# Mutations at the interface of a nanobody and a YmaF family protein

Target, a YmaF family protein from a Bacillota bacterium: MREKYTKHVHAYGTRVSFVRDHDHLMLGVSGTPRPLSGNDHDHMISGRTTFDAGHFHTYSVSTGPSVRIWHTQHIHYYEGETDVALEHKHSFADNTERAPYDTSPYDTSYD

Starting nanobody (VHH), numbered sequentially along its chain: QVQLAETGGGLVQPGGARTLSCAASESIFDFFRLGWYRQAPGKPRELVAEINRIGGASYGDSLKGRFTISRDNAANTVNLQMNNLAPEDTALYYCNAGRIIAYEFHSYWGQGTQVTVSS

Structure prediction before any mutation:
């Protein structure tokens, strides 16, 4: 089975839940597309939060499938919890920034 | 009842500036993607700008860096500063809020506010 994906990523930025009188930001760029059924895809969102209140947390989640928002542009939903640091964690839920649907000369040639 | 209300449209001379404002209910403002679209007569609606919860913005390709989107969290408004306006910017400008629910993008639109740049 030959799978062709136009490589792309999504920027993301969100604020985690307010816990123990503080929060953090999650900022970054997703991994490249991972295949799902029906020629769809998701991404990994992983990294470290900003350093606030003397610490940071790590996070690693899969997004949901792609969702078209306008013409050829799409986004992904993501949610989860950070890892535990200093005996607590934070929750988060948001959408990625937009990216175009995969189009490439190879995709149009093969599929 | 009304979830998105645009203000700030009107007639402007070429080279002028204008700020559009979109008031959103708290339930929309805090949780939805917010943005501005426009539609000129006889043309398809196009993205102008959008902004996320932490202030990250992106813009449609046709704006030539003349427009700036911002959010005012105290007023629950999303604002579009438009500079160096030209006749091709004449359009009905719509505020939009959208969110993914059950793998589908759901959105709400304002009624629109007209910007007319005299030639």
């Amino acid at each position: 089975m030959r799978e062709k994906y136009t490589k792309h990523v999504h920027a993301y930025g969100t604020r985690v839940s307010f816990v123990r009188d503080h929060d953090h930001l999650m900022l970054g760029v997703s991994g490249t597309p991972r295949p799902l059924s029906g020629n769809d895809h998701d991404h990994m969102i992983s990294g470290r939060t900003t350093f606030d209140a003397g610490h940071f947390h790590t996070y690693s989640v899969s997004t949901g499938p792609s969702v078209r928002i306008w013409h050829t542009q799409h986004i992904h939903y993501y949610e989860g919890e950070t890892d535990v640091a200093l005996e607590h964690k934070h929750s988060f839920a948001d959408n990625t920034e937009r990216a175009p649907y995969d189009t490439s000369p190879y995709d149009t040639s093969y599929d | 009842q009304v979830q998105l209300a645009e203000t700030g449209g009107g007639l402007v001379q070429p080279g002028g500036a204008r700020t559009l404002s979109c008031a959103a209910s708290e339930s929309i403002f805090d949780f939805f993607r917010l943005g501005w679209y426009r539609q000129a007569p006889g043309k398809p609606r196009e993205l102008v700008a959008e902004i996320n919860r932490i202030g990250g913005a992106s813009y449609g390709d046709s704006l030539k860096g003349r427009f700036t989107i911002s959010r005012d969290n105290a007023a629950n408004t999303v604002n579009l500063q438009m500079n160096n306006l030209a006749p091709e910017d004449t359009a009905l400008y719509y505020c939009n809020a959208g969110r993914i629910i059950a793998y589908e993008f759901h959105s709400y639109w304002g009624q629109g506010t007209q910007v007319t740049v005299s030639s």

Every structure and binding outcome given here comes from computation, not from measurement.

## CDR3 and nonpolar contacts

Trial 1 makes the binder mutation F105->M, following which the nanobody is predicted to bind the target far more weakly. In the starting design, the F105 ring rests against target I69 and I75. The variant cannot be placed on the target with confidence, so its contacts are unknown. A flexible methionine may cover these isoleucines less well than a rigid, flat ring. The starting design remains the parent sequence, the best design so far and the basis for comparison.

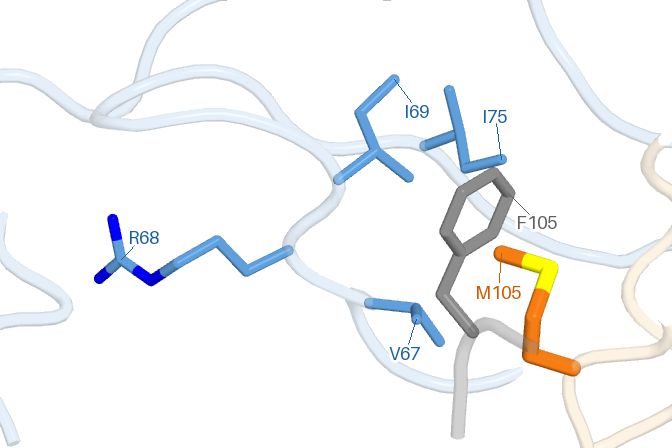
Binder F105->M beside target I69 and I75, with the old side chain in gray, the new one in orange and target residues in blue. Here and below, any dashes link polar atoms that lie close in one sampled model; the description keeps to bonds found in a majority of the models.

Trial 2 combines I54->V in CDR2 with F105->L. Owing to this pair, the modelled complex weakens sharply. Binder I54 normally lies against target G13, T14 and L27, but the variant has no reliable pose. Both mutations remove nonpolar surface, and either could be responsible. Neither is kept.

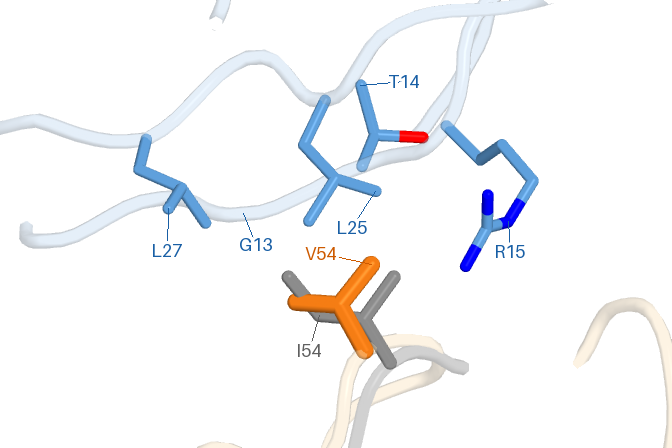
Binder I54->V near target G13, T14 and L27.

In trial 3, it would seem that Y103->N leaves predicted affinity about where it was. The CDR3 tyrosine touches P65 in a target loop, and the smaller asparagine does too, suggesting that an aromatic ring is unnecessary here. The parent sequence retains Y103.

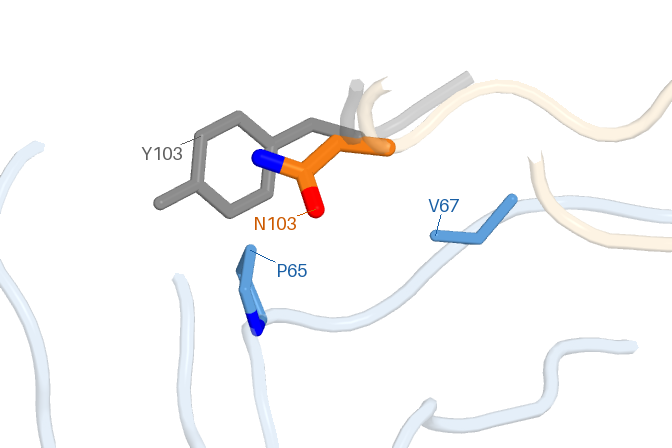
Binder Y103->N near target P65 and V67.

Following Y103->R in trial 4, the binder is expected to bind about as strongly as before. Arginine gives up the contact with target P65 and finds no lasting replacement, so that contact probably contributes little. The mutation is not carried forward.

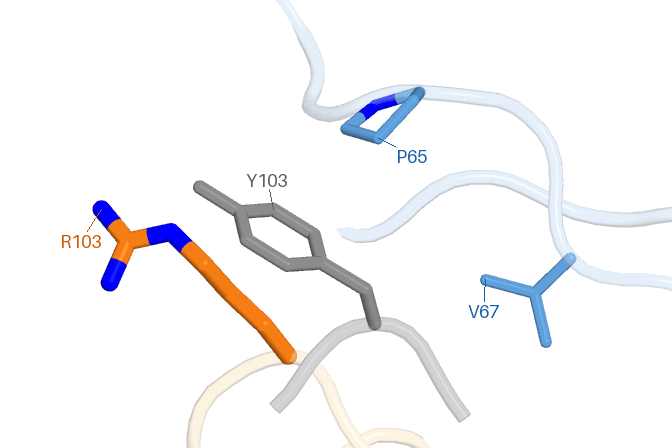
Binder Y103->R near target P65 and V67.

Owing to I100->V in trial 5, the modelled complex strengthens. The CDR3 isoleucine sits among target V67, I75, H76, Y77 and N95. Valine keeps these contacts except for H76 and adds a backbone hydrogen bond to target N95. Being one carbon smaller but still branched and nonpolar, it may let the binder's main chain settle against the target strand. V100 enters the parent sequence.

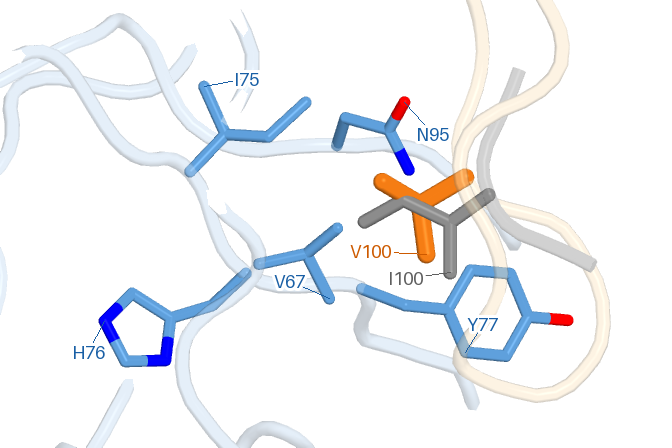
Binder I100->V among target V67, I75, H76, Y77 and N95.

## CDR1 and the contacts around target A93 to R98

In trial 6, it would seem that F29->S leaves predicted affinity much lower. Binder F29, in CDR1, has no persistent contact with the target, and the serine variant gives no dependable pose. The contacts do not explain the loss, although the ring might support the loop's shape. F29 stays.

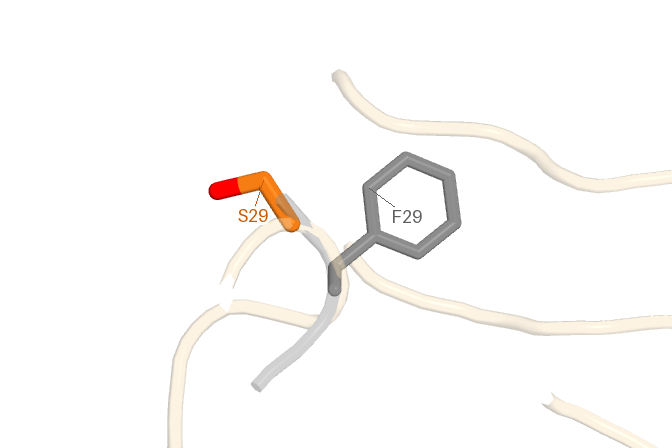
Binder F29->S, with no target residue close enough to be drawn.

Following R99->S in trial 7, the binder is predicted to bind far more weakly. In the parent sequence, this CDR3 arginine forms a hydrogen bond to the backbone of target A93. The variant's placement is uncertain, but serine is plausibly too short to reach the same partner. The mutation is dropped.

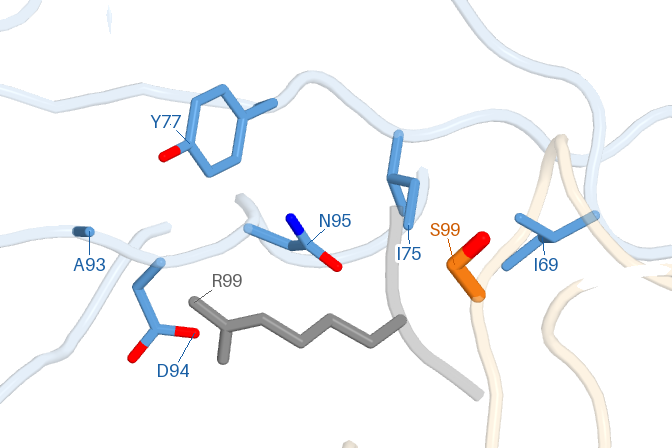
Binder R99->S, laid onto the earlier design's pose, near target A93, D94 and N95.

Owing to E50->K in trial 8, the computed complex weakens greatly. Binder E50, in CDR2, lies against target R98 and forms a salt bridge with it, while also sitting near the like-charged target E97. Lysine could in principle pair with E97, but no convincing pose emerges. Replacing attraction to R98 with repulsion probably outweighs any such benefit, and E50 is retained.

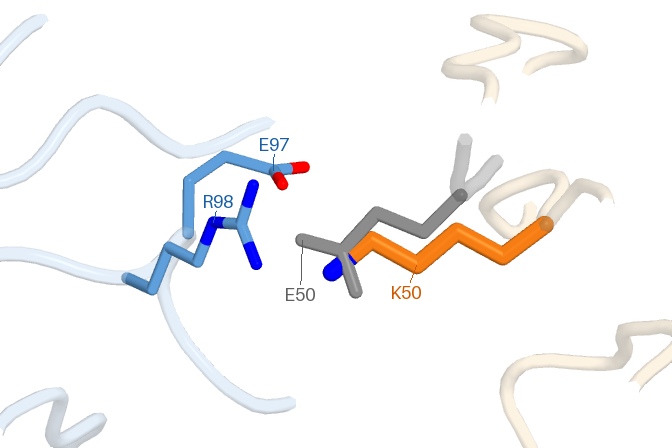
Binder E50->K beside target E97 and R98.

In trial 9, R99->I would seem to leave predicted affinity far lower. Isoleucine's side chain cannot reproduce the hydrogen bond to the backbone of target A93, and the variant has no well-defined binding position. Since a small polar residue and a nonpolar one both fare poorly, arginine's reach and polar tip may matter together. R99 stays.

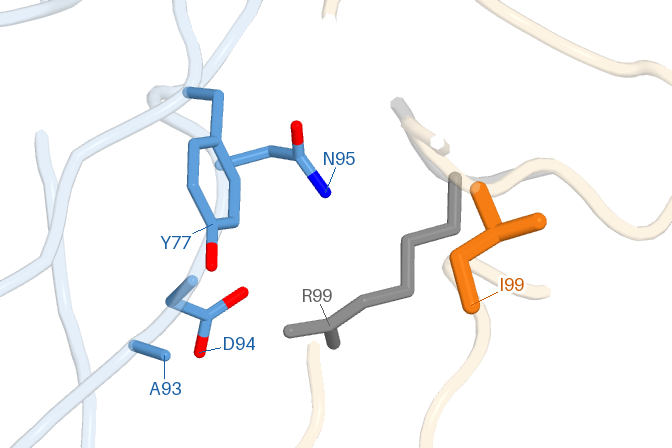
Binder R99->I near target Y77, A93, D94 and N95.

Following R33->N in trial 10, the binder is expected to bind much more weakly. The CDR1 arginine lies along target E97, forms a salt bridge with it and hydrogen-bonds to the backbone of target T96. Asparagine makes no sustained contact, and binder E50 also loses its close packing with target R98. A short, neutral side chain apparently cannot hold this charged loop, so R33 is kept.

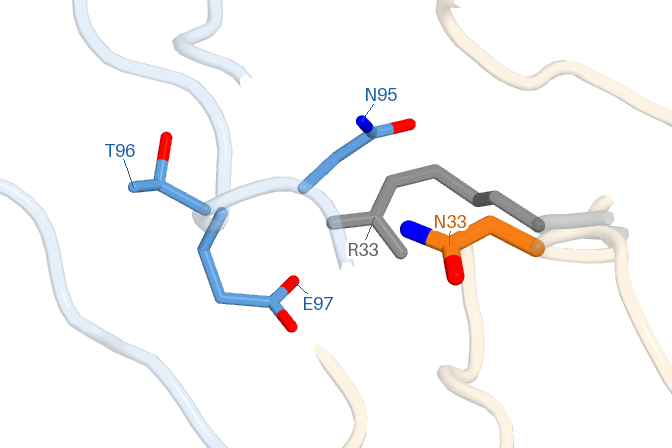
Binder R33->N near target N95, T96 and E97.

## The target strands facing CDR3 and CDR2

Trial 11 pairs V100->L with F105->W. Owing to these mutations, the modelled complex weakens sharply. Binder L100 keeps valine's contacts, including the backbone hydrogen bond to target N95, and also touches target H76. Binder W105 meets target I69 and I75, as phenylalanine does. These similar contacts do not explain the loss, though either larger residue may fit less comfortably. The parent sequence is unchanged.

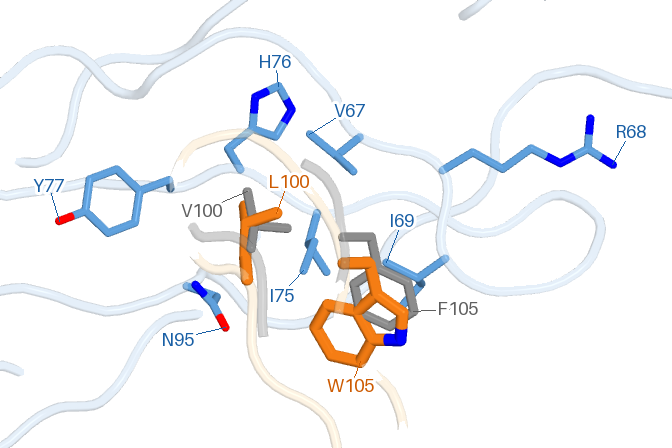
Binder V100->L and F105->W near target V67, I69, I75, H76, Y77 and N95.

In trial 12, it would seem that R53->E leaves computed affinity much lower. This CDR2 arginine rests against target D94 in a salt bridge, and hydrogen-bonds to target T14 and the backbone of A93. The glutamate variant cannot be positioned reliably. Its negative charge would be expected to repel D94, and it cannot donate arginine's hydrogen bonds. R53 remains.

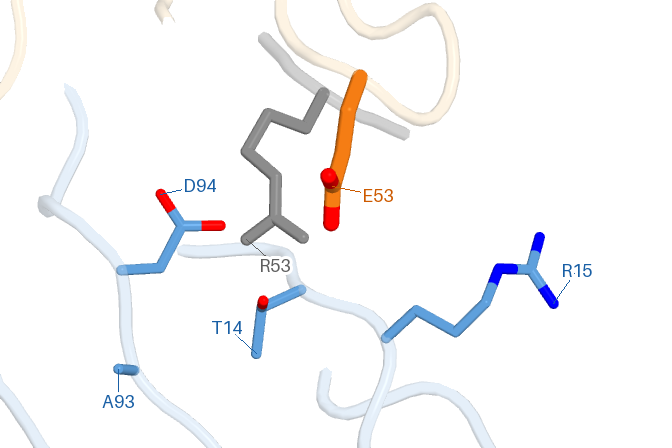
Binder R53->E near target T14, A93 and D94.

Following G56->L in trial 13, the binder is predicted to bind more strongly. The CDR2 glycine has no regular partner on the target, whereas leucine leans against target E97. Elsewhere, binder N52 gains a hydrogen bond to the backbone of target G13, and binder R99 gains a salt bridge with target D94. Leucine may cover the nonpolar stem of E97 and help seat the surrounding polar groups. L56 joins V100 in the parent sequence.

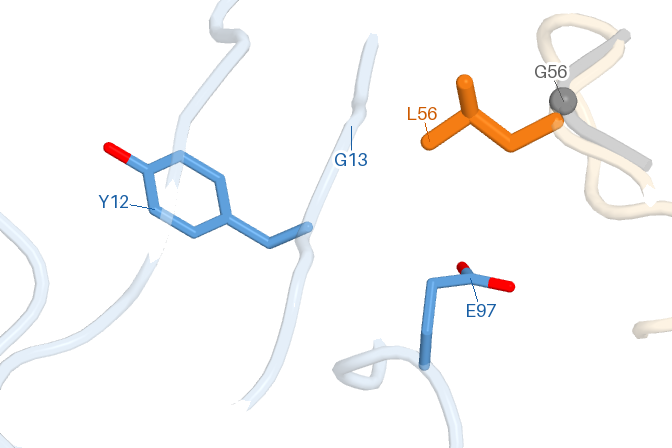
Binder G56->L near target Y12, G13 and E97.

## Polar and nonpolar contacts across the CDRs

Trial 14 makes R33->S and R53->G together. Owing to the pair, the modelled complex weakens. Neither replacement keeps a steady hold on the target, so the salt bridges to target E97 and D94 disappear, along with the hydrogen bonds to T14 and the T96 backbone. Binder N52 also loses its packing against target E97. Lost charge pairing is a likely cause, although the share of each mutation is unknown. Both arginines are retained.

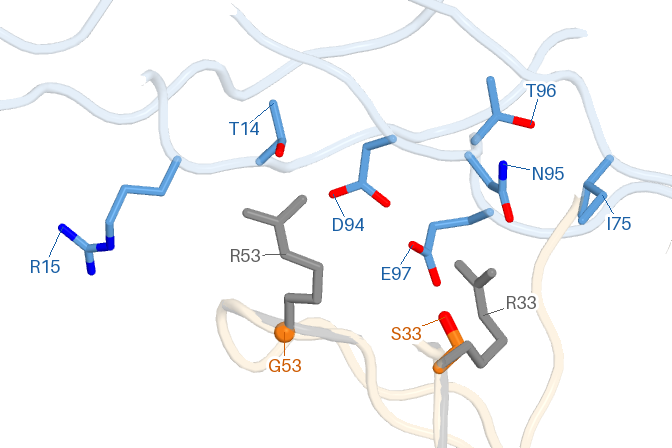
Binder R33->S and R53->G near target T14, D94, T96 and E97.

In trial 15, N52->H with V100->L would seem to leave predicted affinity lower. In CDR2, histidine preserves asparagine's hydrogen bond to the target G13 backbone, but its other hydrogen bond and its packing move from target E97 to D94. The salt bridge between binder R99 and D94 is lost. Leucine adds contact with target H76 and keeps the backbone hydrogen bond to N95, though it no longer nestles against that residue. Either the rearranged polar contacts or the bulk of leucine could be responsible, and neither mutation is kept.

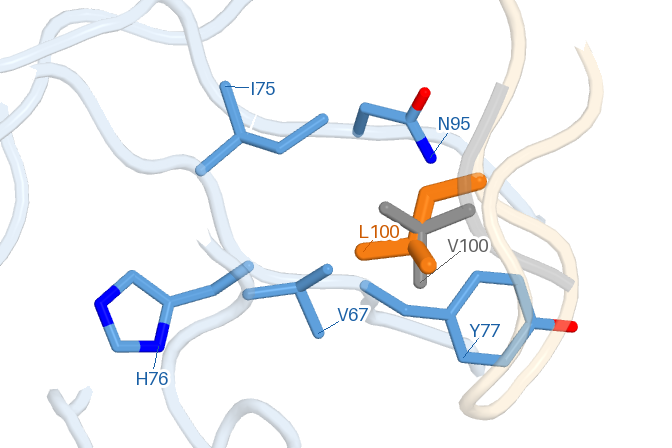
Binder V100->L among target V67, I75, H76, Y77 and N95.

Following R33->Y and R53->Y in trial 16, the binder is expected to bind far more weakly. The arginines pair with target E97 and D94, respectively, while the tyrosine variant yields no trustworthy pose. Tyrosine offers bulk and a hydroxyl group but no positive charge, which suggests that size and hydrogen bonding alone cannot replace this pair. The parent sequence stands.

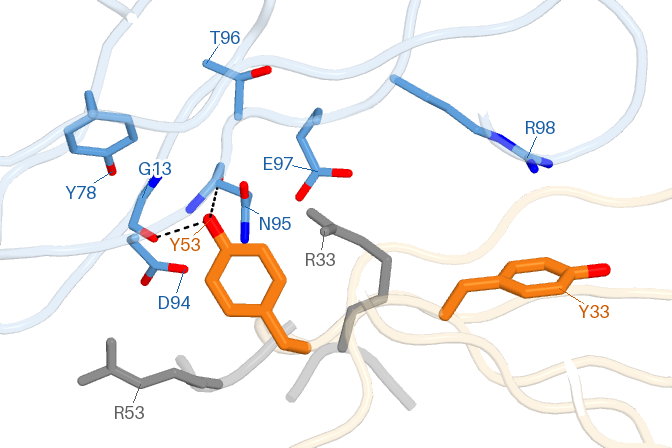
Binder R33->Y and R53->Y near target D94, T96 and E97.

Trial 17 combines I54->L with F105->Y. Owing to these mutations, the computed complex weakens greatly. In the current parent sequence, I54 touches target G13 and T14, and F105 touches target I69. The replacements keep these contacts, with leucine adding target L25 and tyrosine adding target I75, but binder N52 loses its hydrogen bond to the G13 backbone. Altered branching may shift CDR2, or the tyrosine hydroxyl may suit the nonpolar patch poorly. Despite the broader contact, both mutations are dropped.

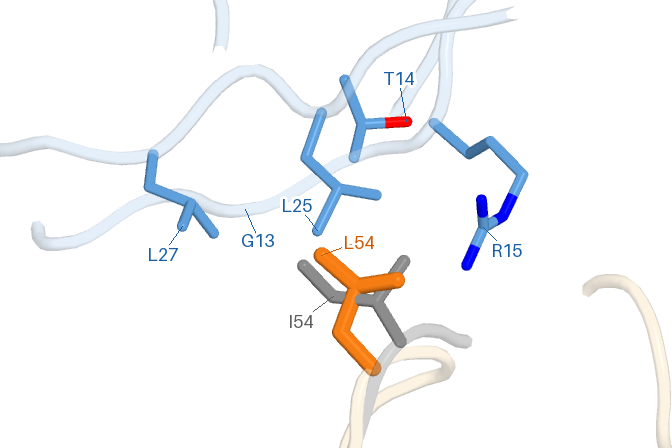
Binder I54->L near target G13, T14 and L25.

In trial 18, it would seem that G98->K with A102->F leaves predicted affinity higher. Neither original CDR3 residue contacts the target consistently. Binder K98 now lies against target I69, presumably through its hydrocarbon stem, and binder F102 meets target Y77 and E79. Binder R33 also regains its packing against target E97. In exchange, binder R99 loses its hydrogen bond to target A93 and its salt bridge with D94, and binder V100 loses contact with target Y77. The newly covered surface appears to outweigh these losses, though neither mutation can be credited alone. Both enter the parent sequence.

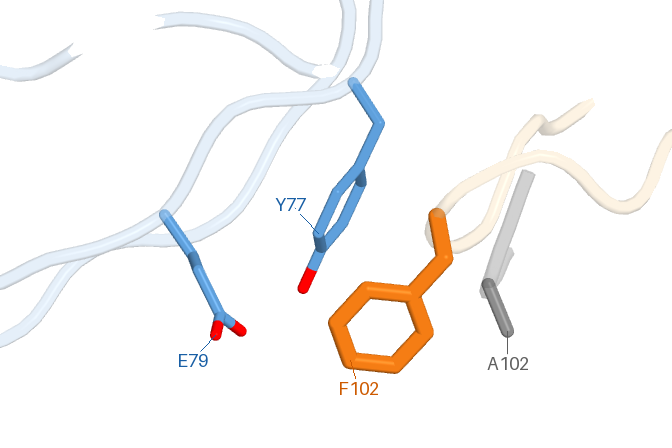
Binder A102->F beside target Y77 and E79.

Following R53->W in trial 19, the binder is predicted to bind much more weakly. In the parent sequence, R53 forms a salt bridge with target D94 and hydrogen bonds to target T14 and the A93 backbone. The tryptophan variant has no credible bound arrangement. As the other replacements here also suggest, the site probably favors a long, positively charged hydrogen-bond donor. R53 is kept.

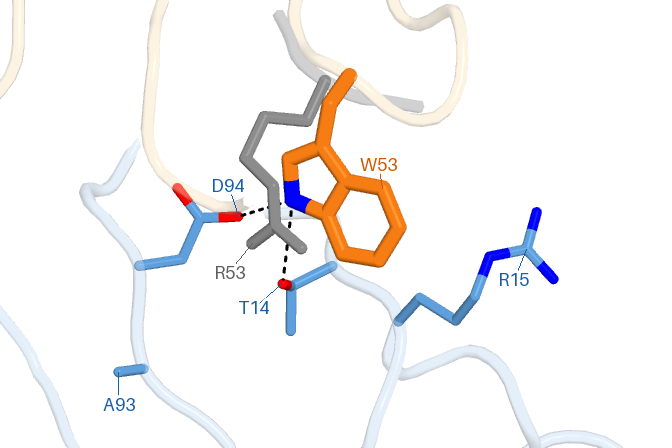
Binder R53->W near target T14, A93 and D94.

## The interface as a whole

The best design overall carries G56->L, G98->K, I100->V and A102->F. It is predicted to bind far better than the starting nanobody, and its interface is modelled with confidence.

Final sequence: QVQLAETGGGLVQPGGARTLSCAASESIFDFFRLGWYRQAPGKPRELVAEINRIGLASYGDSLKGRFTISRDNAANTVNLQMNNLAPEDTALYYCNAKRVIFYEFHSYWGQGTQVTVSS

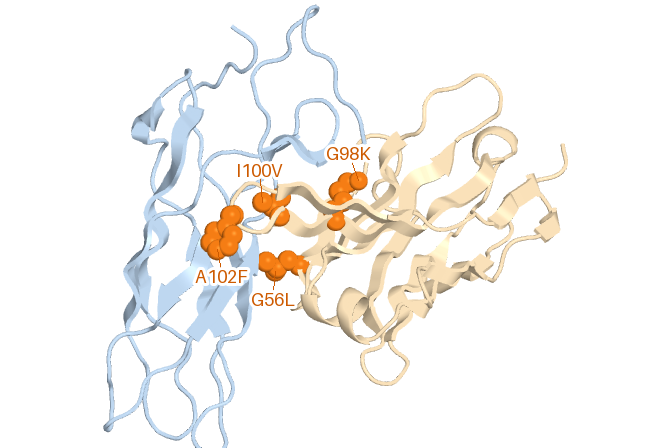
The whole final complex, with the target in pale blue, the binder in pale orange and side chains that differ from the start as orange spheres.

The predictions favor a binder that matches the charges between target D94 and R98. Binder R53 pairs with target D94, binder R33 with target E97, and binder E50 with target R98. Beside them, binder N52 hydrogen-bonds to target E97 and the G13 backbone, and leucine at binder position 56 adds packing against E97.

On the target strands, the predictions favor nonpolar side chains of a particular size. Binder V100 fits against target V67 and I75 with a backbone hydrogen bond to N95, binder F105 covers target V67 and I69, and binder I54 meets target G13, T14 and L25. Binder K98 and F102, favored as a pair, add contact with target I69, Y77 and E79. Framework residues Y37, R45 and W109 surround target W70, but no trial tests them. Binder position 103 tolerates both asparagine and arginine.

The predictions disfavor reversing the charge at binder position 50 or 53, replacing R33 or R53 with the neutral residues tried, and putting methionine at 105. Leucine at 100, histidine at 52 and the other replacements at 54 and 105 also fare poorly, though only paired mutations test them. Finally, the predictions favor keeping binder F29 and R99: neither holds a steady target contact in the final complex, yet replacing either in an earlier parent sequence sharply lowers predicted affinity.